Antibody mutations against a PadR family regulator

The target, a PadR family transcriptional regulator from Micrococcales, possibly one domain of it, is: MTIDWVSELTRAALPRAILTVLSTQQQHGYAMLELLKRHGFERIKGGTLYPLLRRLEEQGLVGHSWEHDASGPGRKVFSLTLLGHEELERSTLAWNHMTDTLASLRTGHQDIS

The starting antibody Fv is: VH: QVQLVQSGAEVKKPGSSVKVSCKASGGSLSRSPVSWVRQAPGQGLEWMGWIYLKTGSTNYAQKFQGRVIITADESSNTAYMELNSLKSEDTAVYYCAKKIYKLKITGGGFEFTEFTIWGQGTMVTVSS VL: DIVLTQTPLSLPVSLGDQASISCRSSQSSPNEDGSNNLHWYLQKPGQSPKLLIYKASNRVSGVPDRFSGSGSGTDFTLKISRVEAEDLGVYFCSQLHQDSPWTFGAGTKLELK

Folding the sequences together gives this model.
């Protein structure tokens, strides 16, 4: 009965990780999946990634376009919207604050005089 | 404090192009997009597009698609807006703008505060 | 495309009056937290716009408390409880949307009678 910290931290970080990936380059979903796995999200699957991408699209943070081929509809290419860039900046501030807060709790006993 | 300083006023002939620069001091432009907005005399504000300096990624307003090119040089902390095939209707003050977020810490939590920083504007006059 | 409709376009006042400016959006654009990306700017002659209110109701640091923003959905209001000479100028509302330009209202000129 131990906390699965990898799972808990992945749940908290994954939306920001997606926004971060898209802030550097537009991506197909499968390329994004592989990139996230290589950077430490090793247990992520398409069944987690694609519903989250859809939610981020519905919120206006992520957009898409189609790479068309001659035989029919292309495949989705995801990109970060202006709202998505703003959300990434806000999430970065919040994440850094939480990190600093946790560090302060470990050392704050020494400053309570 | 972040300041945006734009290049000087220009007088252009119809059919020519203009390139306006926007240089930041006191902070980096590369962390969030820079937008370009224009204002014709006696008119409202009209968004032209944005650029994310770190990657060069852009998005243009449909009205300007095909005529506007927004670029950046991250090493000089500068964004550029080029408008081609100028017409008299393009006479306007052209602004760069960017949002800055800060985290305000309170005793009960935190909140985001937001600032919008505008360049001083660049008058572009298109006349024959 | 989002259309922002401001009323009135001209608002003559005496110093000390209350002033009320409306902005109506053709589409609702709530954030993830239910707030709105509607902003208010003041532009004085010969100057660039300055942000007064962000996300409908939040004053920028240094903006006097006589300014207040309210509204949700598609209808928004900026109020000035007691107009001072430094408040004269043109007020713009603005809104961001995923696929729309950063959209501005036509402006409301606050001027002396």
């Amino acid at each position: 009965m131990t906390i699965d910290w990898v799972s808990e931290l992945t749940r908290a970080a994954l939306p920001r990780a997606i926004l971060t990936v898209l802030s550097t380059q537009q991506q197909h979903g499968y390329a994004m999946l592989e990139l996230l796995k290589r950077h430490g999200f090793e247990r992520i699957k398409g069944g987690t990634l694609y519903p989250l991408l859809r939610r981020l699209e519905e919120q206006g943070l992520v957009g898409h376009s189609w790479e068309h081929d001659a035989s029919g509809p292309g495949r989705k290419v995801f990109s970060l919207t202006l709202l998505g860039h703003e959300e990434l900046e806000r999430s970065t501030l919040a994440w850094n604050h939480m990190t600093d807060t946790l560090a302060s709790l470990r050392t704050g006993h020494q400053d309570i005089s | 404090q972040v300041q945006l300083v734009q290049s000087g006023a220009e007088v252009k002939k119809p059919g020519s192009s203009v390139k306006v620069s926007c240089k930041a001091s006191g902070g980096s432009l590369s962390r969030s997009p820079v937008s370009w907005v224009r204002q014709a005399p006696g008119q409202g504000l009209e968004w032209m597009g944005w650029i994310y300096l770190k990657t060069g990624s852009t998005n243009y307003a449909q009205k300007f698609q095909g005529r506007v090119i927004i670029t950046a040089d991250e090493s000089s902390n500068t964004a550029y807006m080029e408008l081609n095939s100028l017409k008299s209707e393009d006479t306007a003050v052209y602004y760069c703008a960017k949002k800055i977020y800060k985290l305000k810490i309170t005793g009960g939590g935190f909140e985001f505060t937001e600032f919008t920083i505008w360049g001083q504007g660049t008058m572009v006059t298109v006349s024959s | 495309d989002i259309v922002l409709t401001q009323t009135p376009l001209s608002l003559p006042v005496s110093l000390g009056d209350q002033a009320s400016i409306s902005c109506r959006s053709s589409q609702s654009s709530p954030n993830e937290d239910g707030s709105n990306n509607l902003h208010w700017y003041l532009q004085k002659p010969g100057q660039s716009p300055k942000l007064l209110i962000y996300k409908a109701s939040n004053r920028v640091s240094g903006v006097p408390d006589r300014f207040s923003g309210s509204g949700s959905g598609t209808d928004f209001t900026l109020k000035i409880s007691r107009v001072e000479a430094e408040d004269l100028g043109v007020y713009f509302c603005s809104q961001l949307h995923q696929d729309s330009p950063w959209t501005f209202g036509a402006g409301t000129k606050l001027e002396l009678k």

The site centres on the target's helical stretch from L82 to H97, which mixes hydrophobic side chains with charged ones such as E86, E89 and R90. Around it lie helical S23, T24, E57 and Q59, strand residues V62, G63 and L80, and loop residues G60 and T81.

All structures here, and all calls on whether binding rises, falls or holds, come from computation rather than measurement. Antibody residues are marked heavy or light and numbered sequentially along each chain, while unmarked residues belong to the target. Each design is built on and compared with the incumbent, the best so far. The first incumbent is the starting antibody, which has no reliable modelled placement on the target.

Design 1. Is heavy Y52F/T55R with light E32T predicted to be a help, a hindrance or neither? Result: A hindrance. In CDR-H2, heavy 52 loses its hydroxyl and heavy 55 gains a positive charge, while CDR-L1 loses an acid. Neither this design nor the incumbent docks convincingly, so contacts cannot explain the decline.

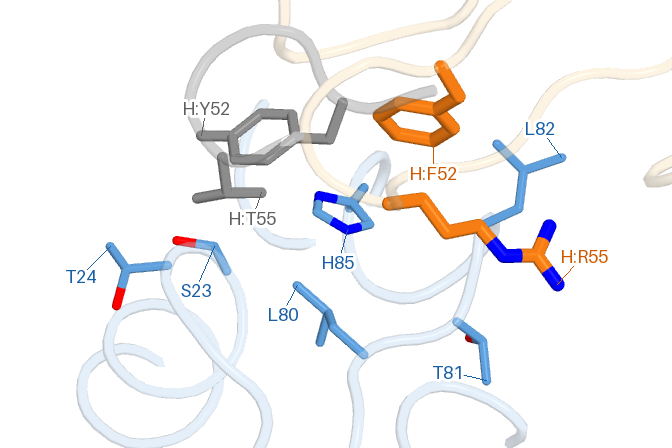
Heavy Y52F/T55R near target S23, T24, L82 and H85, with old side chains gray, new ones orange and target residues blue. Each close-up shows one of several predicted models, with close polar atoms joined by dashes; some don't hold up in repeat predictions, and the text doesn't count them.

Design 2. What is the verdict on heavy Y52R/F112Y? Result: Unfavourable, with weaker predicted binding. An aromatic in CDR-H2 becomes a flexible cation, and a ring in CDR-H3 gains a hydroxyl. The placement remains uncertain, and the two effects cannot be separated.

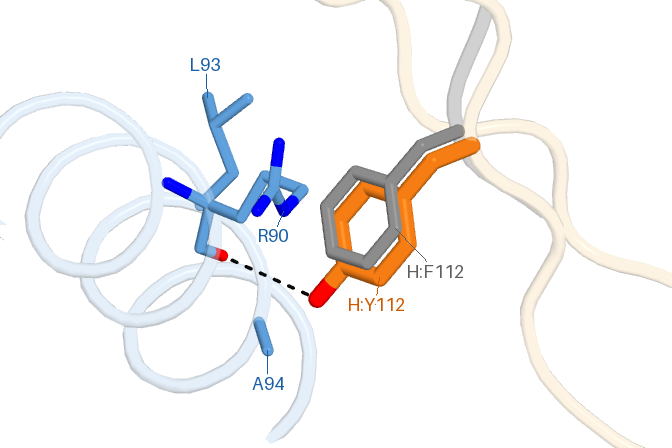
Heavy F112Y beside target R90, L93 and A94.

Design 3. After heavy Y101F, does predicted binding go down? Result: No, it goes up. The antibody now settles into a credible pose, with heavy F101 in CDR-H3 lying against E86, E89 and R90. Those charged side chains have hydrocarbon stems that can cradle a ring. Only a hydroxyl has been removed, which suggests that it fits poorly here or is costly to bury. This design becomes the incumbent.

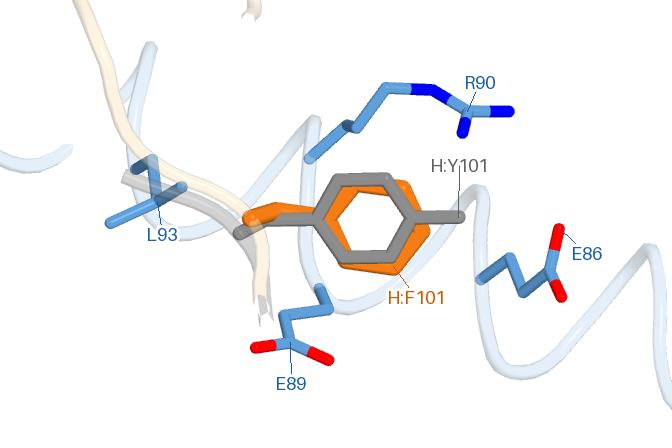
Heavy Y101F among target E86, E89, R90 and L93.

Design 4. Judge heavy Y52V/F112R: does predicted binding drop? Result: Yes, sharply. In the incumbent, heavy Y52 rests against S23 and H85, and heavy F112 against R90 and L93. With both replaced, the pose is no longer dependable. Valine may be too short to replace the tyrosine, and arginine would bring a positive charge toward R90 and the nonpolar L93. Either could be responsible.

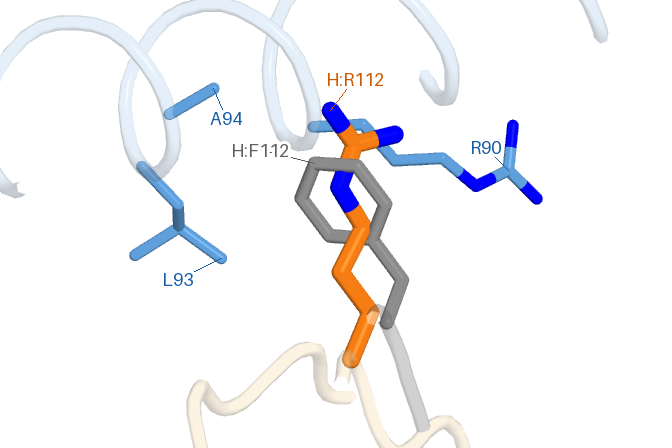
Heavy F112R with target R90, L93 and A94.

Design 5. What is the predicted consequence of heavy S32T/F112I? Result: Improvement. In CDR-H1, heavy S32 only grazes E89, whereas threonine, with its extra methyl, sits firmly against it. Heavy I112 keeps the contacts with R90 and L93 and adds A94, so a branched hydrophobe may suit this helix surface better than a flat ring. Heavy R31 also gains contact with E89, while heavy I105 loses its hold on H97. The mutations share the credit and pass into the new incumbent.

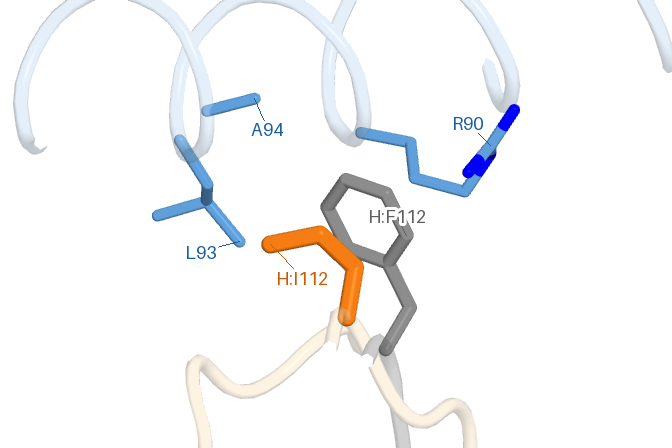
Heavy F112I alongside target R90, L93 and A94.

Design 6. Does predicted binding survive heavy F110W intact? Result: Yes, essentially unchanged. Either ring at this CDR-H3 position lies against A94 and H97. The larger indole apparently has room but finds no new partner. The incumbent stays.

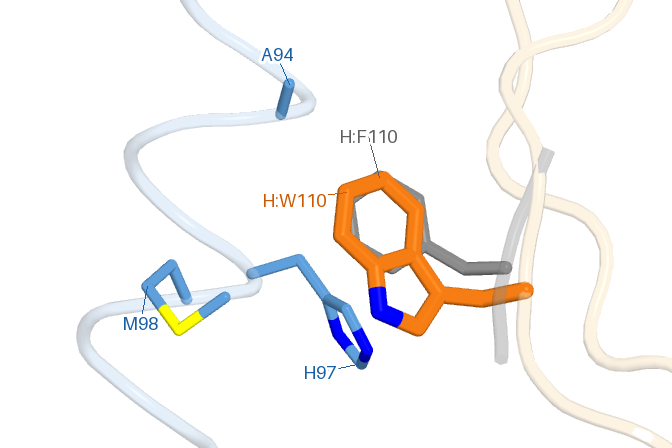
Heavy F110W near target A94, H97 and M98.

Design 7. Would heavy L103G with light N37W be expected to help, hinder or do neither? Result: Neither, really. Heavy L103 in CDR-H3 rests on H97, whereas glycine only brushes L93. Light N37 in CDR-L1 meets L83, but the bulky tryptophan finds no lasting partner. Heavy F110 meanwhile trades A94 for L93. The lost contacts seem dispensable, unless opposing effects cancel. Neither mutation is kept.

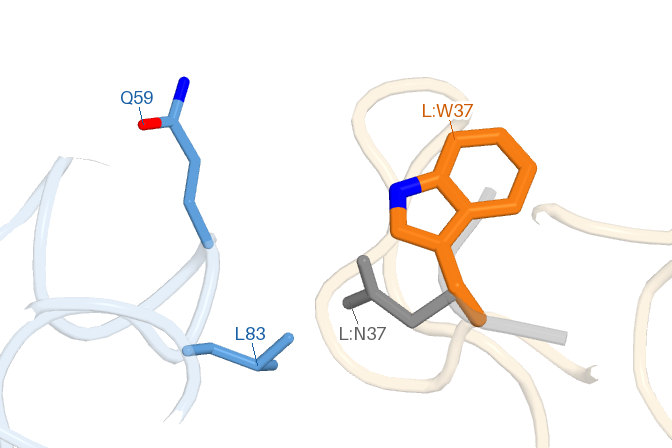
Light N37W near target Q59 and L83.

Design 8. How does heavy K99E/F101D with light H97Y fare? Result: Very unfavourably, with much weaker predicted binding. In the incumbent, heavy K99 in CDR-H3 forms a salt bridge with E86, and heavy F101 covers E86, E89 and R90. The new design has no trustworthy pose. Both heavy mutations would aim acids at an acidic patch, so repulsion and the missing ring are likely causes. Light H97 in CDR-L3 has no regular target contact to lose, though its replacement may still matter.

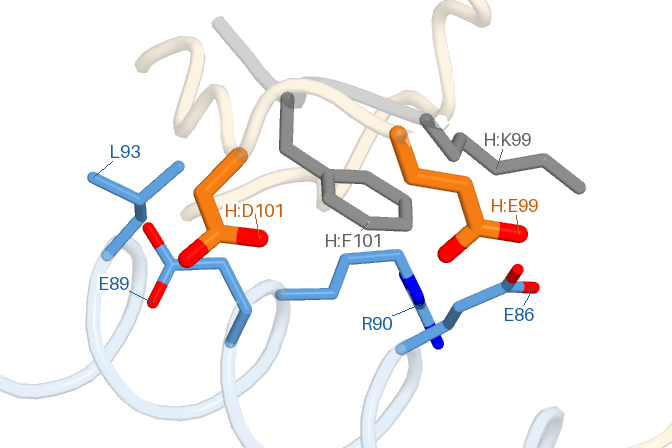
Heavy K99E/F101D, laid onto the earlier design's pose, with target E86, E89, R90 and L93.

Design 9. With heavy R31K/K99R/F110W, does predicted binding fall? Result: No, it rises. Heavy R99 preserves the salt bridge to E86, although it comes near the similarly charged R90, and heavy T32 now reaches E86 too. Heavy K31 still touches E89 but gives up the arginine's salt bridge. Heavy W110 keeps A94 and H97. Since heavy F110W is neutral alone, the gain probably involves the lysine and arginine swaps, though the contacts explain it only partly. All three enter the incumbent.

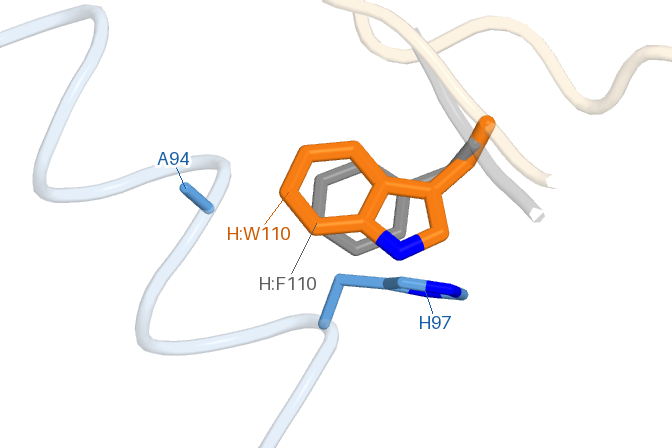
Heavy F110W beside target A94 and H97.

Design 10. Judge light D33Y/L96D: is binding expected to drop? Result: No, it climbs. Light D33 in CDR-L1 has no consistent partner, and tyrosine makes glancing contact with Q59. In CDR-L3, light D96 sits against L83 as the leucine does before it. An acid beside a leucine is no obvious gain, but heavy R99 is no longer close to R90, so eased repulsion may contribute. Neither mutation is tested alone, and both are carried forward.

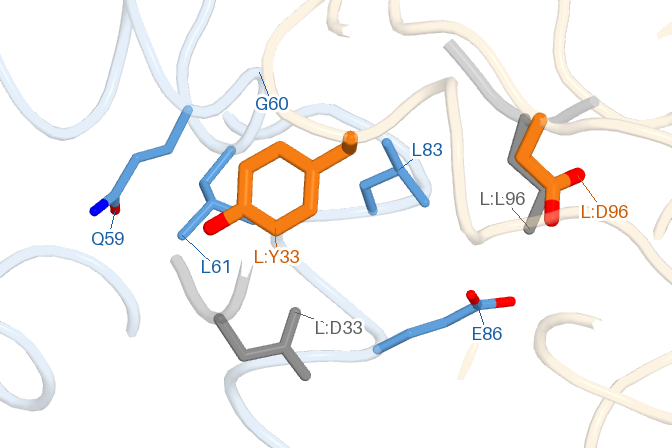
Light D33Y/L96D near target Q59, G60, L83 and E86.

Design 11. What, is the predicted effect of heavy F115N with light Q98A/D99N? Result: None. Shortening light Q98 in CDR-L3 gives up T81 but retains G60. Heavy 115 and light 99 make no sustained target contact before or after. The glutamine's reach to T81 therefore seems to add little, and the incumbent stands.

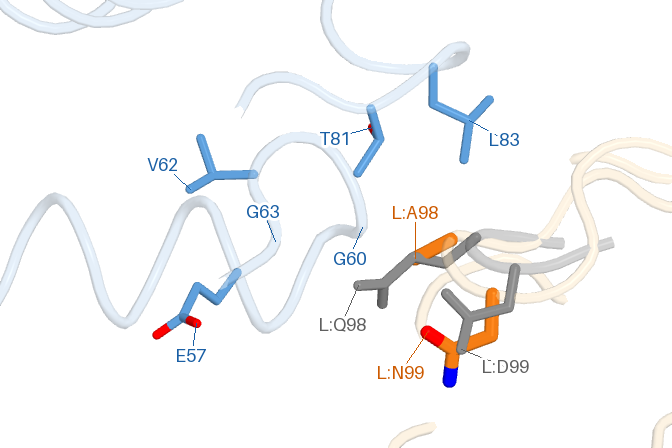
Light Q98A/D99N near target G60, V62, T81 and L83.

Design 12. Does predicted binding come through heavy L53A with light S29H intact? Result: No, it weakens. Neither position, in CDR-H2 and CDR-L1 respectively, engages the target in either design, so contacts do not account for this. An effect on loop shape is possible. Both mutations are dropped.

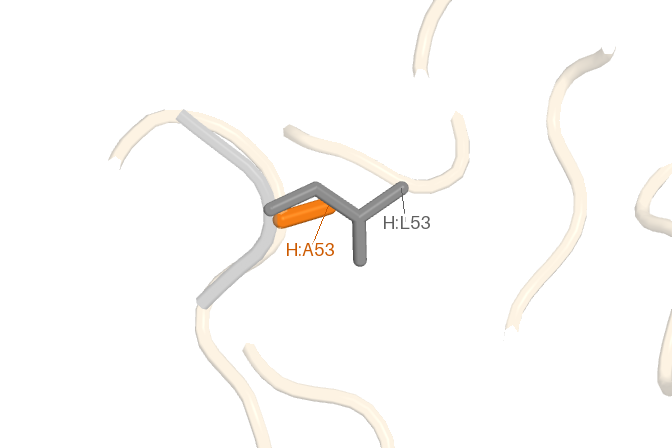
Heavy L53A, with no target residue near enough to be drawn.

Design 13. Is heavy P33V/I105N a predicted help, a hindrance or neither? Result: Neither. Valine, another compact hydrophobe, takes over the proline's contacts with L82 and H85 in CDR-H1. Heavy N105 loses the isoleucine's faint touch on H97. Elsewhere, heavy E114 gains a salt bridge to R90 and light Y33 meets E58, while heavy K31, T32 and W110 let go of E89, E86 and A94 respectively. These shifts may balance out, and the incumbent remains.

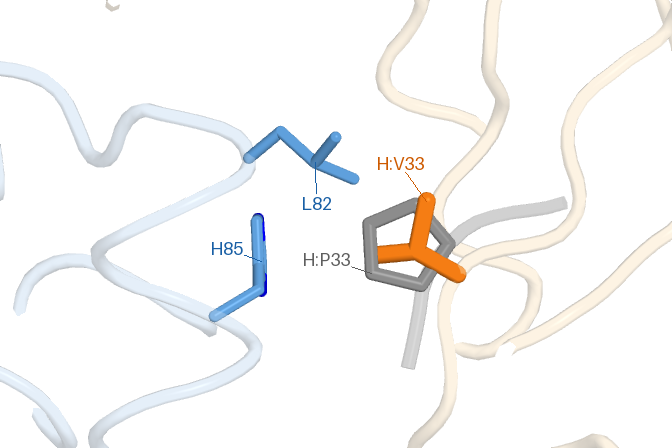
Heavy P33V against target L82 and H85.

Design 14. What is the verdict on heavy T32Y/W50S with light N37V? Result: Strongly unfavourable, with a large predicted loss of binding. Heavy W50 in CDR-H2 spans T81, L82 and H85, but serine reaches only L82. Heavy Y32 keeps E89 and loses E86, heavy R99 no longer nestles against E86, and light V37 forfeits a slight contact with L83. Removing the broad indole is a plausible main cause, although tyrosine may also be too large for heavy 32.

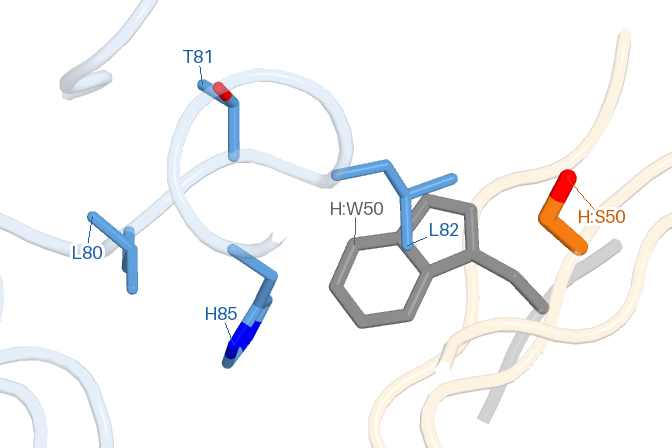
Heavy W50S with target L80, T81, L82 and H85.

Design 15. After heavy Y52R with light N37R, does predicted binding decrease? Result: Yes, by a wide margin. Heavy R52 still touches H85, as the tyrosine does. Light R37 presses closer to L83 than the asparagine and forms a salt bridge with E86, but also approaches the positive R90. Repulsion there, or loss of the tyrosine ring, may outweigh the new bridge. Both mutations are discarded.

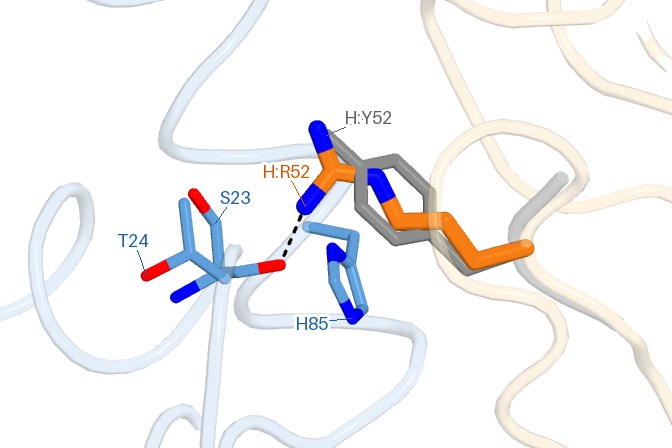
Heavy Y52R near target S23, T24 and H85.

Design 16. Judge heavy W110L/E114K: does modelled binding drop? Result: Yes, it drops. Leucine retains H97 but loses the tryptophan's contact with A94. Heavy E114 in CDR-H3 lightly touches R90, and lysine there has no stable partner. Reduced coverage of the helix and a charge reversal near R90 are both reasonable explanations. The incumbent is retained.

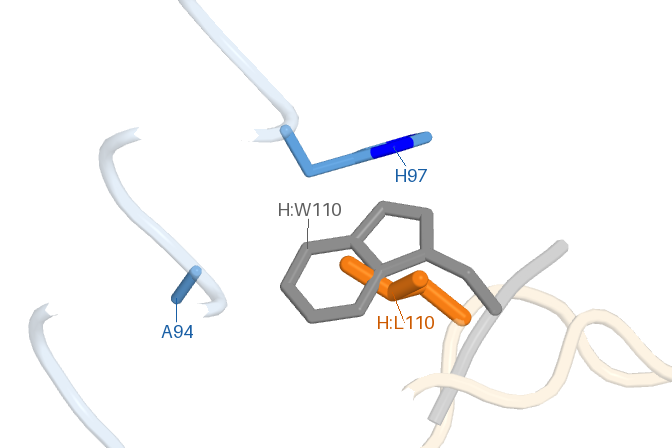
Heavy W110L beside target A94 and H97.

Design 17. In brief, what is the predicted consequence of heavy F101L/L103R with light Y33F? Result: Steep decline. Heavy L101 holds E89 and R90 but loses E86. Light F33 skims Q59 just as tyrosine does. Heavy R103 keeps the contact with H97, adding a hydrogen bond to it and a salt bridge to D100. Heavy W110 also hydrogen-bonds to H97, and heavy E114 pairs with R90. Exposed polar pairs compete with water and often yield little, so they may fail to repay the loss of the ring at heavy 101, though that mutation is not isolated.

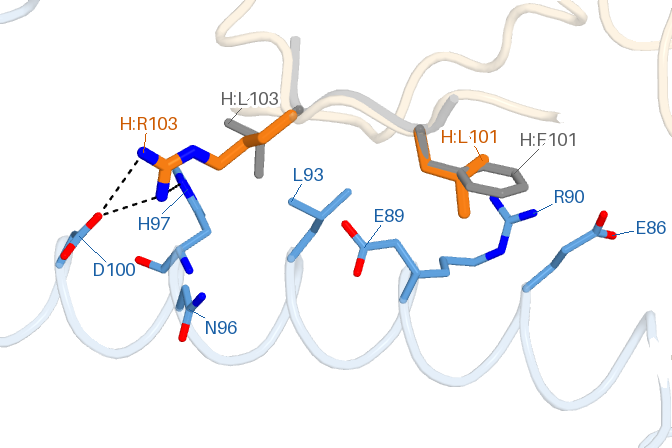
Heavy F101L/L103R with target E86, E89, R90, H97 and D100.

The best overall is design 10, which carries heavy R31K/S32T/K99R/Y101F/F110W/F112I and light D33Y/L96D. It has a confidently modelled interface and is predicted to bind far better than the start.

Its sequence is: VH: QVQLVQSGAEVKKPGSSVKVSCKASGGSLSKTPVSWVRQAPGQGLEWMGWIYLKTGSTNYAQKFQGRVIITADESSNTAYMELNSLKSEDTAVYYCAKRIFKLKITGGGWEITEFTIWGQGTMVTVSS VL: DIVLTQTPLSLPVSLGDQASISCRSSQSSPNEYGSNNLHWYLQKPGQSPKLLIYKASNRVSGVPDRFSGSGSGTDFTLKISRVEAEDLGVYFCSQDHQDSPWTFGAGTKLELK

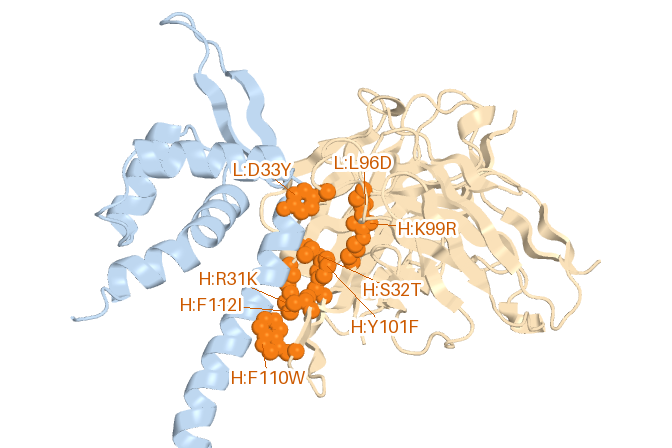
The whole final complex, with the target pale blue, the antibody pale orange and side chains that differ from the start as orange spheres.

The predictions favor a binder that covers the L82 to H97 helix, mainly with its heavy chain. The clearest preference is phenylalanine at heavy 101, against E86, E89 and R90. It beats tyrosine directly, and designs with leucine or aspartate there fare much worse. Beside it, the predictions favor a positive residue at heavy 99 to pair with E86, and a small threonine at heavy 32 against E86 and E89.

At one end of the helix, the favored arrangement has heavy W50 over T81, L82 and H85, proline or valine at heavy 33, and heavy Y52 against H85. Every design replacing that tyrosine loses ground, though always with other mutations present. At the other end, the predictions favor isoleucine at heavy 112 against R90 and L93, and phenylalanine or tryptophan at heavy 110 over A94 and H97. Light Y33 and D96 are favored as a pair at the edge, near Q59 and L83, while heavy 105 and light 98 appear tolerant.

The predictions argue against acids facing E86 and E89, and against shrinking the aromatics at heavy 50, 52, 101 and 110. Added positive charge near R90 calls for caution, although the best design accommodates light K55 there. Extra salt bridges and hydrogen bonds are no guarantee of better predicted binding, especially when they come at the expense of a well-seated ring.